# Antibody Fv variants against dihydroneopterin aldolase

Target, dihydroneopterin aldolase from Gammaproteobacteria: MMDILFIDRLTVMAYIGINDWEKNCLQKLIFDLQLSCNTEFFEDHQSVVSYIDYTHVNQVILSLVSQKHFYLIEDVANLIANTLIEKFCIYWVRVKVNKPGAIHNACNVGICVERKNKTLLKSLKKS

Starting Fv (H: marks the heavy chain and L: the light, each numbered sequentially): VH: QVQLVQSGAEVKKPGASVKVSCKAFGYTFTYLNMHWVRQAPGQGLEWVGWINPILGLTNYAQKFQGRVTMTRDTSISTAYMELSRLRSDDTAVYYCARSSDVSPAFAIWGQGTMVTVSS VL: DIQMTQSPSSVSASVGDRVTIACRASESIYYNLNWYQQRPGKAPQLLIYAASSLQSGVPSRFSGSGSGTDFTLTINSLQPEDFATYYCQQSYDRPYTFGGGTKLEIK

Predicted complex (target, then binder):
């Protein structure tokens, strides 16, 4: 059974959207993250390395999101999900990106993407 | 400060094996995957594979599958790449590389290890 | 495998020029495109990650743009130290693949 690290409502100001006014106006994006952890591979006291450093995860997201203009929240979600899965040793990640105020009469509009490390999942079943 | 230091140049005959080491300094070796990239003289860059230091799991580019073995020794923060049944077209500089703190891009590179395969 | 095609393979330019190098992926890699500079006899150095994010310590005359399949590295006001070979690389899916390189030569 895999443990799940949650980071809920991580709030970042970003340039996002296709409209001309959005090119110069920071907007709020809210992230909910779920990252798999594997605690079953601890074999010595030297290592707590199977759990994810959530401070580092936050730094990665801030660096990726705050440095460019995105047109679609899907692009933001996919960049973050791919970066986390490729950078960290995790089995899967779920990234939900919310853009509050995108629709006048809705509290929130968002997308949720999921990535799996198929190679890592397959290898753990064999070992 | 983050640094990768590789073993010295090697000269090998066809059919032999070579094992290149890469020692990590200035970061927690087990947190991030170690990649190996090679460059034949006058040629471009070619990804060989990676190893996860915690789990020892590996992924190799298909052209090296069956000839390359990547291992590590976490007690000395060192990764290894062994390439067997060497051919003359394996002559290249072999780099180890680690991702940056914020992306999977390779921000930290070893100095490279020249492996020459000649009769 | 995702193929990365760089163009041009070489370019001659003078100090102070503006140079643009193109990179095309065989399928969408979203923003997962990195740029490296390699000086002769040296290991590659990261310039740009995530298509447009400038690596720490890299001069602002370097910039990256693009998403999906088409990407561009731009060097504004070339300096003598910029004469090197440049590689794009996708980090979207394994095996990671590099473009064939663009050699930037002094005119």
């Amino acid at each position: 059974m895999m443990d799940i690290l949650f980071i809920d409502r991580l709030t970042v100001m970003a340039y996002i959207g296709i409209n001309d006014w959005e090119k110069n106006c920071l907007q709020k994006l809210i992230f909910d993250l779920q990252l798999s952890c594997n605690t079953e591979f601890f074999e010595d006291h030297q290592s707590v390395v199977s759990y994810i450093d959530y401070t580092h995860v936050n730094q990665v997201i801030l660096s990726l999101v705050s440095q460019k203009h995105f047109y679609l929240i899907e692009d933001v979600a996919n960049l973050i999900a791919n970066t986390l899965i490729e950078k960290f040793c995790i089995y899967w990640v779920r990234v939900k990106v919310n853009k509050p105020g995108a629709i006048h009469n809705a509290c929130n509009v968002g997308i949720c993407v999921e990535r799996k490390n198929k190679t890592l999942l397959k290898s753990l079943k064999k070992s | 400060q983050v640094q990768l230091v590789q073993s010295g140049a090697e000269v090998k005959k066809p059919g032999a094996s070579v094992k290149v080491s890469c020692k990590a300094f200035g970061y927690t070796f087990t947190y991030l995957n170690m990649h190996w990239v090679r460059q034949a003289p006058g040629q471009g860059l070619e990804w060989v594979g990676w190893i996860n230091p915690i789990l020892g799991l590996t992924n190799y580019a298909q052209k090296f599958q069956g000839r390359v073995t990547m291992t590590r020794d976490t007690s000395i923060s060192t990764a290894y790449m062994e390439l067997s049944r060497l051919r003359s077209d394996d002559t290249a500089v072999y780099y180890c590389a680690r991702s940056s703190d914020v992306s999977p891009a390779f921000a930290i590179w070893g100095q490279g290890t020249m492996v020459t395969v000649s009769s | 495998d995702i193929q990365m095609t760089q163009s041009p393979s070489s370019v001659s330019a003078s100090v102070g020029d503006r140079v643009t190098i193109a990179c095309r992926a065989s399928e969408s890699i979203y923003y997962n495109l990195n740029w490296y500079q390699q000086r002769p006899g040296k290991a590659p150095q990261l310039l740009i990650y995530a298509a447009s994010s400038l690596q720490s310590g890299v001069p602002s005359r370097f910039s990256g743009s693009g998403s999906g399949t088409d990407f561009t590295l731009t060097i504004n006001s070339l300096q003598p130290e910029d004469f090197a070979t440049y590689y794009c690389q996708q980090s979207y899916d394994r095996p990671y693949t590099f473009g064939g390189g663009t050699k930037l030569e002094i005119k």

All structures and outcomes here are computed predictions, and no binding has been measured.

1. The first candidate pairs H:Y31R with L:Y49F. In the starting design, H:Tyr31 in CDR-H1 rests against target Val49, and framework residue L:Tyr49 hydrogen-bonds to target Ser63. After the two swaps, the predicted affinity is higher, and this candidate becomes the reference. H:Arg31 lies against target His56, L:Phe49 meets target Leu64, and H:Leu55 picks up target Phe42. Phenylalanine plausibly suits its nonpolar neighbor, but neither swap can be credited alone.

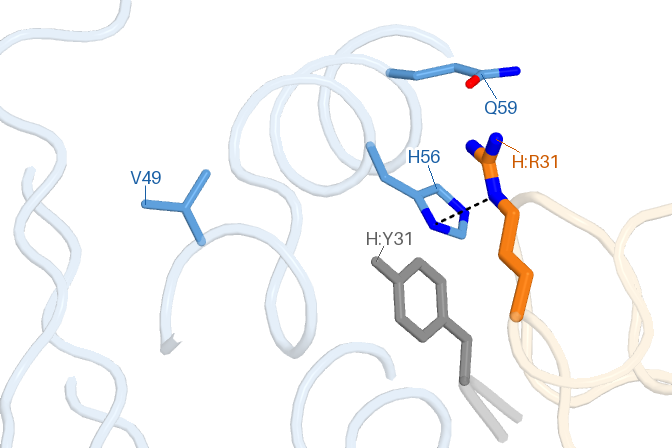
H:Y31R with target Val49, His56 and Gln59, showing the old side chain in gray, the new one in orange and the target residues in blue. The close-ups each come from a single predicted structure, whose polar contacts are dashed; a bond that most other predictions lack is treated as absent in the text.

2. H:L55Y comes with L:Y31K. H:Leu55 in CDR-H2 touches target Phe41, Phe42, Tyr51 and Cys89, while L:Tyr31 in CDR-L1 touches target Phe70, Asp75 and Leu79. This variant is predicted to bind far worse, and the reference stands. No reliable pose emerges. Tyrosine may crowd the first patch, or lysine may cover the second poorly.

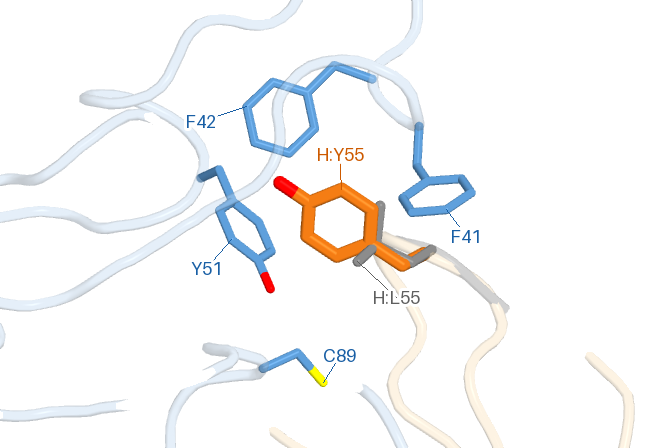
H:L55Y laid onto the reference pose, with target Phe41, Phe42, Tyr51 and Cys89.

3. H:S100A removes a hydroxyl in CDR-H3, where H:Ser100 makes a backbone hydrogen bond with target Lys87. Predicted binding moves in neither direction, so the reference stays. Alanine keeps the bond, which suggests the hydroxyl is dispensable. Elsewhere, L:Arg94 gains a hydrogen bond to target Asn117.

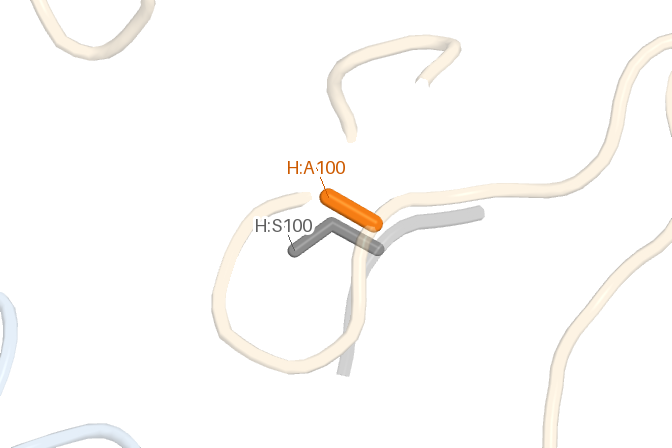
H:S100A, with no target residue close enough to draw.

4. H:I54L changes a CDR-H2 residue that has no consistent target contact in the reference. Introduced into the binder, it conserves the modelled affinity and is not kept. H:Leu54 reaches target Phe41 while H:Leu55 loses target Phe42, possibly an even trade of nonpolar contacts.

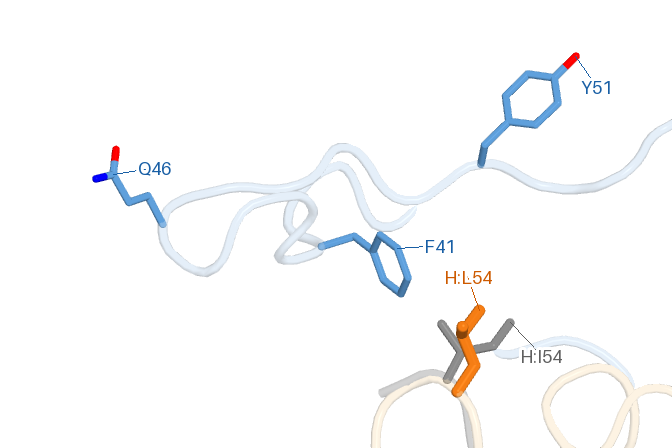
H:I54L with target Phe41, Gln46 and Tyr51.

5. L:N32F replaces a CDR-L1 asparagine that sits against target Asn82 and hydrogen-bonds to it. The swap is expected to leave the binder holding the target far less tightly, and it is dropped. The Fv cannot be placed with confidence. A phenyl ring cannot replace the amide's hydrogen bond and is probably too bulky for this spot.

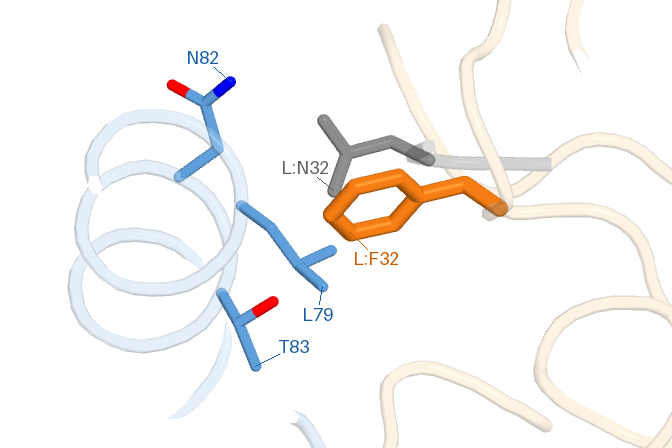
L:N32F with target Leu79, Asn82 and Thr83.

6. L:S53A alters a CDR-L2 serine that only grazes target Lys68. After the swap, the computed affinity is about the same, and the reference is unchanged. L:Ala53 contacts target Gln67, while L:Tyr92 loses its packing against target Asn82. Either small side chain seems acceptable here.

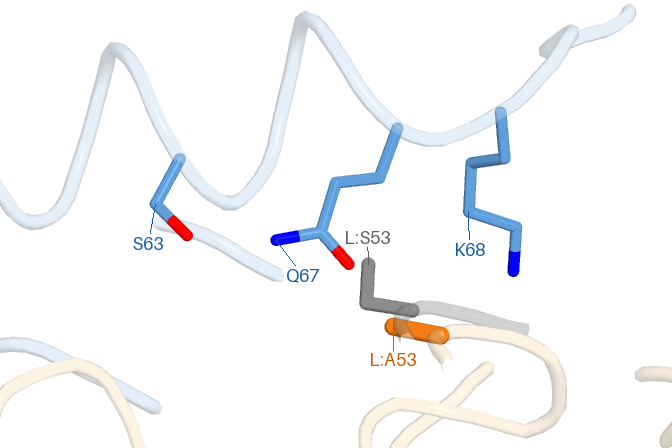
L:S53A with target Ser63, Gln67 and Lys68.

7. L:Y30S and L:Y92N replace two aromatic rings. L:Tyr30 in CDR-L1 leans on target Asn78. L:Tyr92 in CDR-L3 contacts target Asn82 and Arg115, with a backbone hydrogen bond to the latter. The variant is predicted to bind about equally and is set aside. L:Ser30 has no lasting contact, and L:Asn92 just brushes target Asn82 and Glu86. The thinner contacts do not explain the level result, though the rings may simply contribute little.

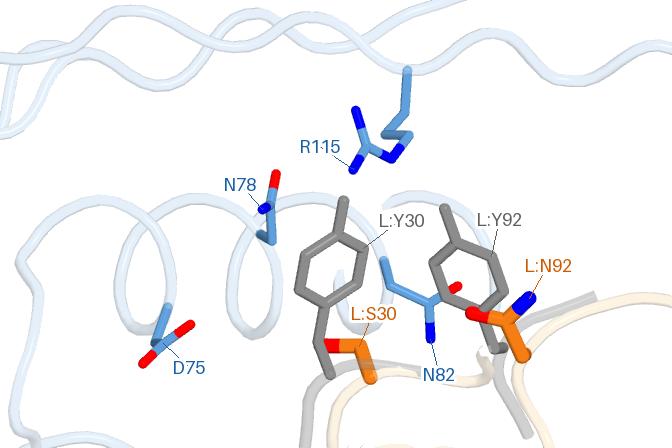
L:Y92N and L:Y30S with target Asp75, Asn78, Asn82 and Arg115.

8. H:S99E changes a CDR-H3 serine that scarcely reaches target Lys87. The direction of predicted binding is upward, and this candidate becomes the reference. H:Glu99 lies along target Lys87 and forms a salt bridge with it, and L:Arg94 gains a hydrogen bond to the backbone of target Glu86. The longer, negatively charged side chain probably helps by pairing with a positive charge that serine leaves largely unmet.

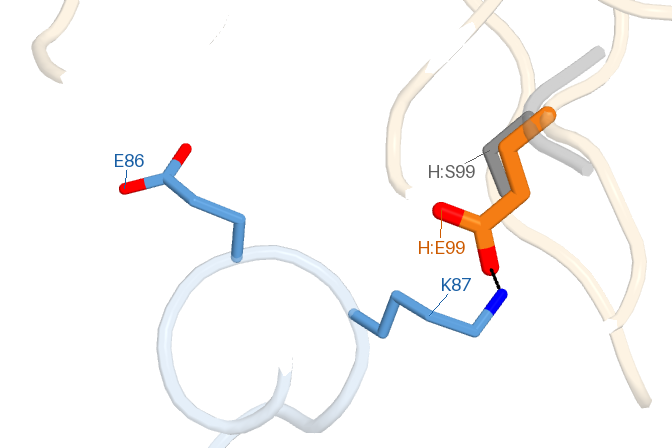
H:S99E with target Glu86 and Lys87.

9. H:L57I is combined with L:S91T. H:Leu57 in CDR-H2 touches target Cys89, and L:Ser91 in CDR-L3 skims target Asn82 and Glu86. Introduced together, the swaps conserve the predicted affinity, and neither is kept. H:Ile57 contacts target Leu120, L:Thr91 makes a backbone hydrogen bond with target Asn82, and H:Pro104 gains target Lys87. These conservative changes appear to rearrange contacts without net benefit.

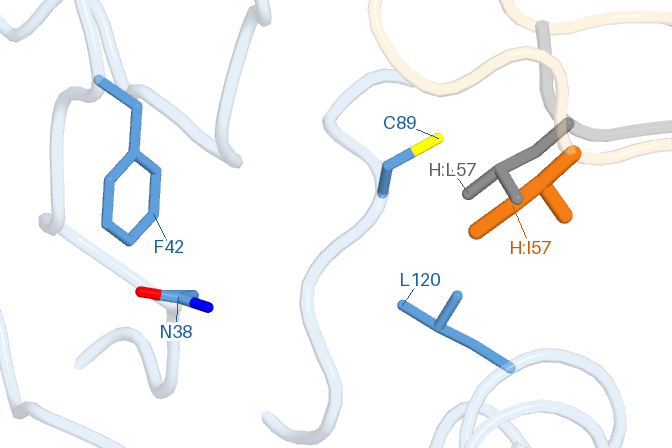
H:L57I with target Asn38, Phe42, Cys89 and Leu120.

10. L:Y96K replaces a CDR-L3 tyrosine that rests on target Glu86 and hydrogen-bonds to it. In the prediction, the swap leaves the Fv binding less tightly, so tyrosine stays. L:Lys96 forms a salt bridge with target Glu86, but packing is lost between H:Leu55 and target Cys89 and between H:Glu99 and target Lys87. The charge pair probably fails to repay the loss of the ring and the cost of stripping water from lysine.

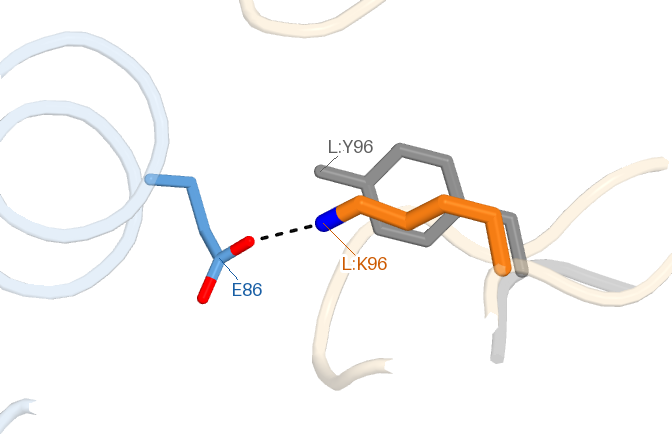
L:Y96K with target Glu86.

11. H:D101N and H:P104L both fall in CDR-H3. H:Asp101 makes backbone hydrogen bonds with target His56 and Lys87, and H:Pro104 sits on target Thr83 and Glu86. After both swaps, the modelled affinity is about the same, and the reference holds. H:Asn101 adds a side-chain bond to target His56 but loses the bond to target Lys87, which H:Leu104 now reaches. Other gains, including a bond from L:Arg94 to target Thr119, may be offset by losses such as the packing of H:Glu99 against target Lys87.

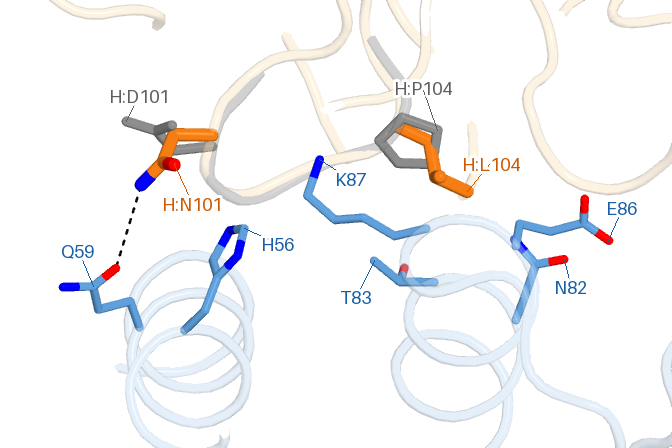
H:P104L and H:D101N with target His56, Gln59, Asn82, Thr83, Glu86 and Lys87.

12. H:L57I now appears alone, replacing the leucine that contacts target Cys89. This variant is expected to bind about equally and is not carried forward. H:Ile57 touches target Phe41, Cys89 and Leu120, and H:Val102 gains target Gln59. This nonpolar patch seems to accept either isomer, with no advantage from the wider contact.

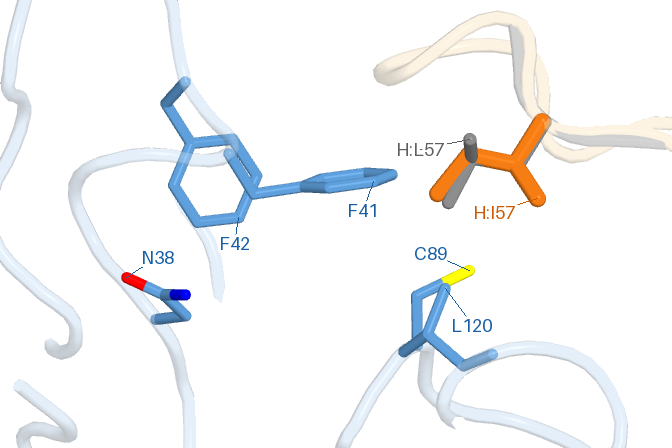
H:L57I with target Asn38, Phe41, Phe42, Cys89 and Leu120.

13. H:E99Y is paired with L:Y30T. H:Glu99 holds the salt bridge to target Lys87, and L:Tyr30 lies against target Asn78. The pair is predicted to leave the Fv binding far less tightly and is dropped. No dependable pose is available. Since a small residue at L:30 is tolerated in candidate 7, the likelier cause is the exchange of glutamate for a bulky, neutral ring, although that swap is not isolated.

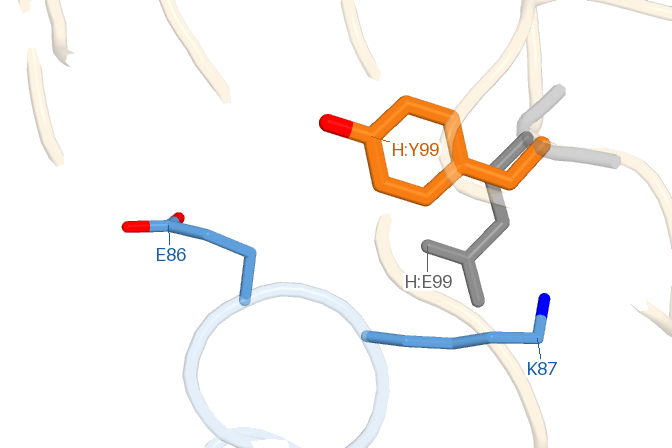
H:E99Y with target Glu86 and Lys87.

14. H:R31Q comes with L:S52T. H:Arg31 forms a salt bridge with target Asp53 and rests on target His56, while L:Ser52 in CDR-L2 is marginally in touch with target Lys68. Computed binding shows no clear shift, and the reference remains. Neither new residue holds a stable contact, and L:Ala50 loses its backbone bond with target Lys68. New packing of H:Val102 on target Gln59 and L:Phe49 on target Leu64 may compensate, or the salt bridge may be worth little.

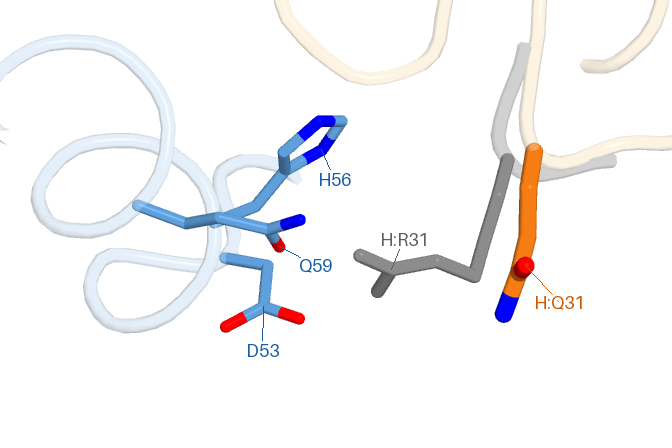
H:R31Q with target Asp53, His56 and Gln59.

15. L:R94H changes a CDR-L3 arginine that forms a salt bridge with target Glu86 and hydrogen-bonds to its backbone. Placed in the binder, histidine preserves the predicted affinity and is not adopted. L:His94 still hydrogen-bonds to target Glu86, and H:Asn33 now bonds to that residue's backbone. Hydrogen bonding appears able to stand in for this charge pair.

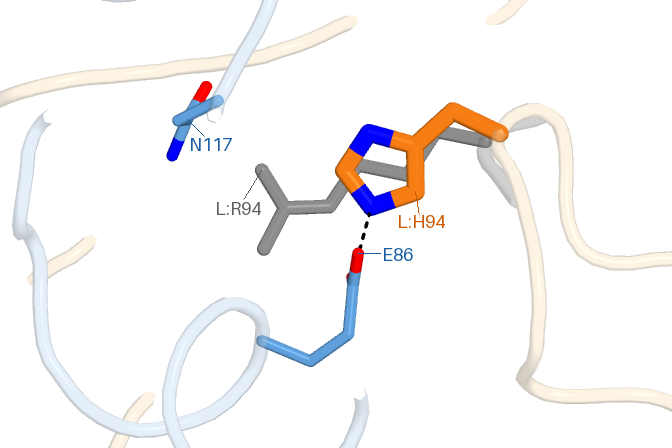
L:R94H with target Glu86 and Asn117.

16. H:G56L is joined by H:V102T. H:Gly56 in CDR-H2 has no regular target contact, and H:Val102 in CDR-H3 sits against target Val60 and Ser63. After these swaps, the predicted affinity is lower, and the reference is retained. H:Leu56 also lacks a settled contact, while H:Thr102 keeps both neighbors and adds a hydrogen bond to target Ser63. H:Glu99 loses its packing on target Lys87, as does H:Pro104 on target Thr83. Replacing glycine may strain the loop, or threonine may be too polar beside target Val60.

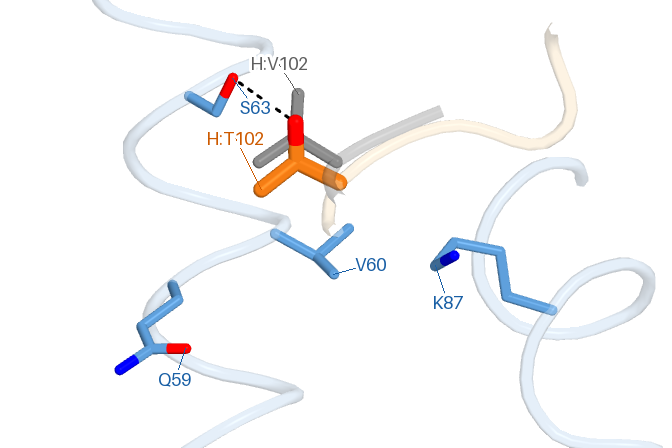
H:V102T with target Gln59, Val60, Ser63 and Lys87.

The best design overall is candidate 8, which carries H:Y31R, H:S99E and L:Y49F. It is predicted to bind far better than the starting Fv, with moderate confidence in the modelled interface.

Final sequence: VH: QVQLVQSGAEVKKPGASVKVSCKAFGYTFTRLNMHWVRQAPGQGLEWVGWINPILGLTNYAQKFQGRVTMTRDTSISTAYMELSRLRSDDTAVYYCARESDVSPAFAIWGQGTMVTVSS VL: DIQMTQSPSSVSASVGDRVTIACRASESIYYNLNWYQQRPGKAPQLLIFAASSLQSGVPSRFSGSGSGTDFTLTINSLQPEDFATYYCQQSYDRPYTFGGGTKLEIK

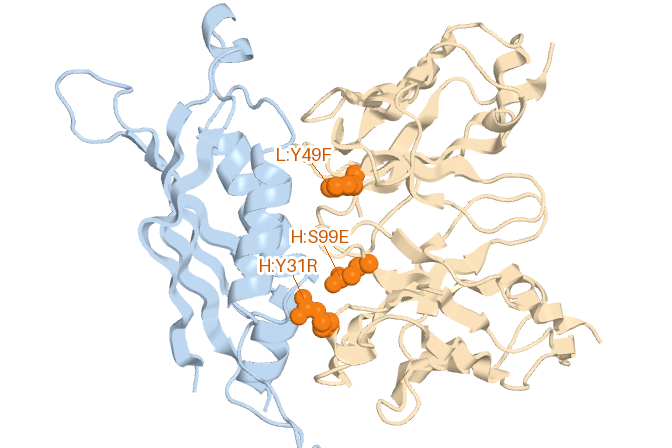
The final complex, with the target in pale blue, the binder in pale orange and the side chains that differ from the start as orange spheres.

The predictions favor a binder built around target Asn82, Glu86 and Lys87. Single swaps support glutamate at H:99 to pair with target Lys87, tyrosine at L:96 to cover and hydrogen-bond target Glu86, and a compact asparagine at L:32 against target Asn82. Backbone bonds from H:100 and H:101 also hold CDR-H3 against target Lys87.

Around this center, the models favor aliphatic CDR-H2 side chains near target Phe42 and Cys89, with leucine and isoleucine interchangeable at H:54 and H:57. H:Leu55, L:Tyr31, H:Gly56 and H:Val102 look worth keeping, though the evidence comes from paired swaps. The same caution applies to H:Arg31 and L:Phe49, and the arginine appears replaceable by glutamine. Positions L:30, L:53, L:92, L:94 and H:100 show latitude in at least one candidate.

The predictions disfavor a bulky ring at L:32, probably one at H:99 too, and lysine at L:96. They also give no reason to favor a new salt bridge or hydrogen bond at the expense of existing packing.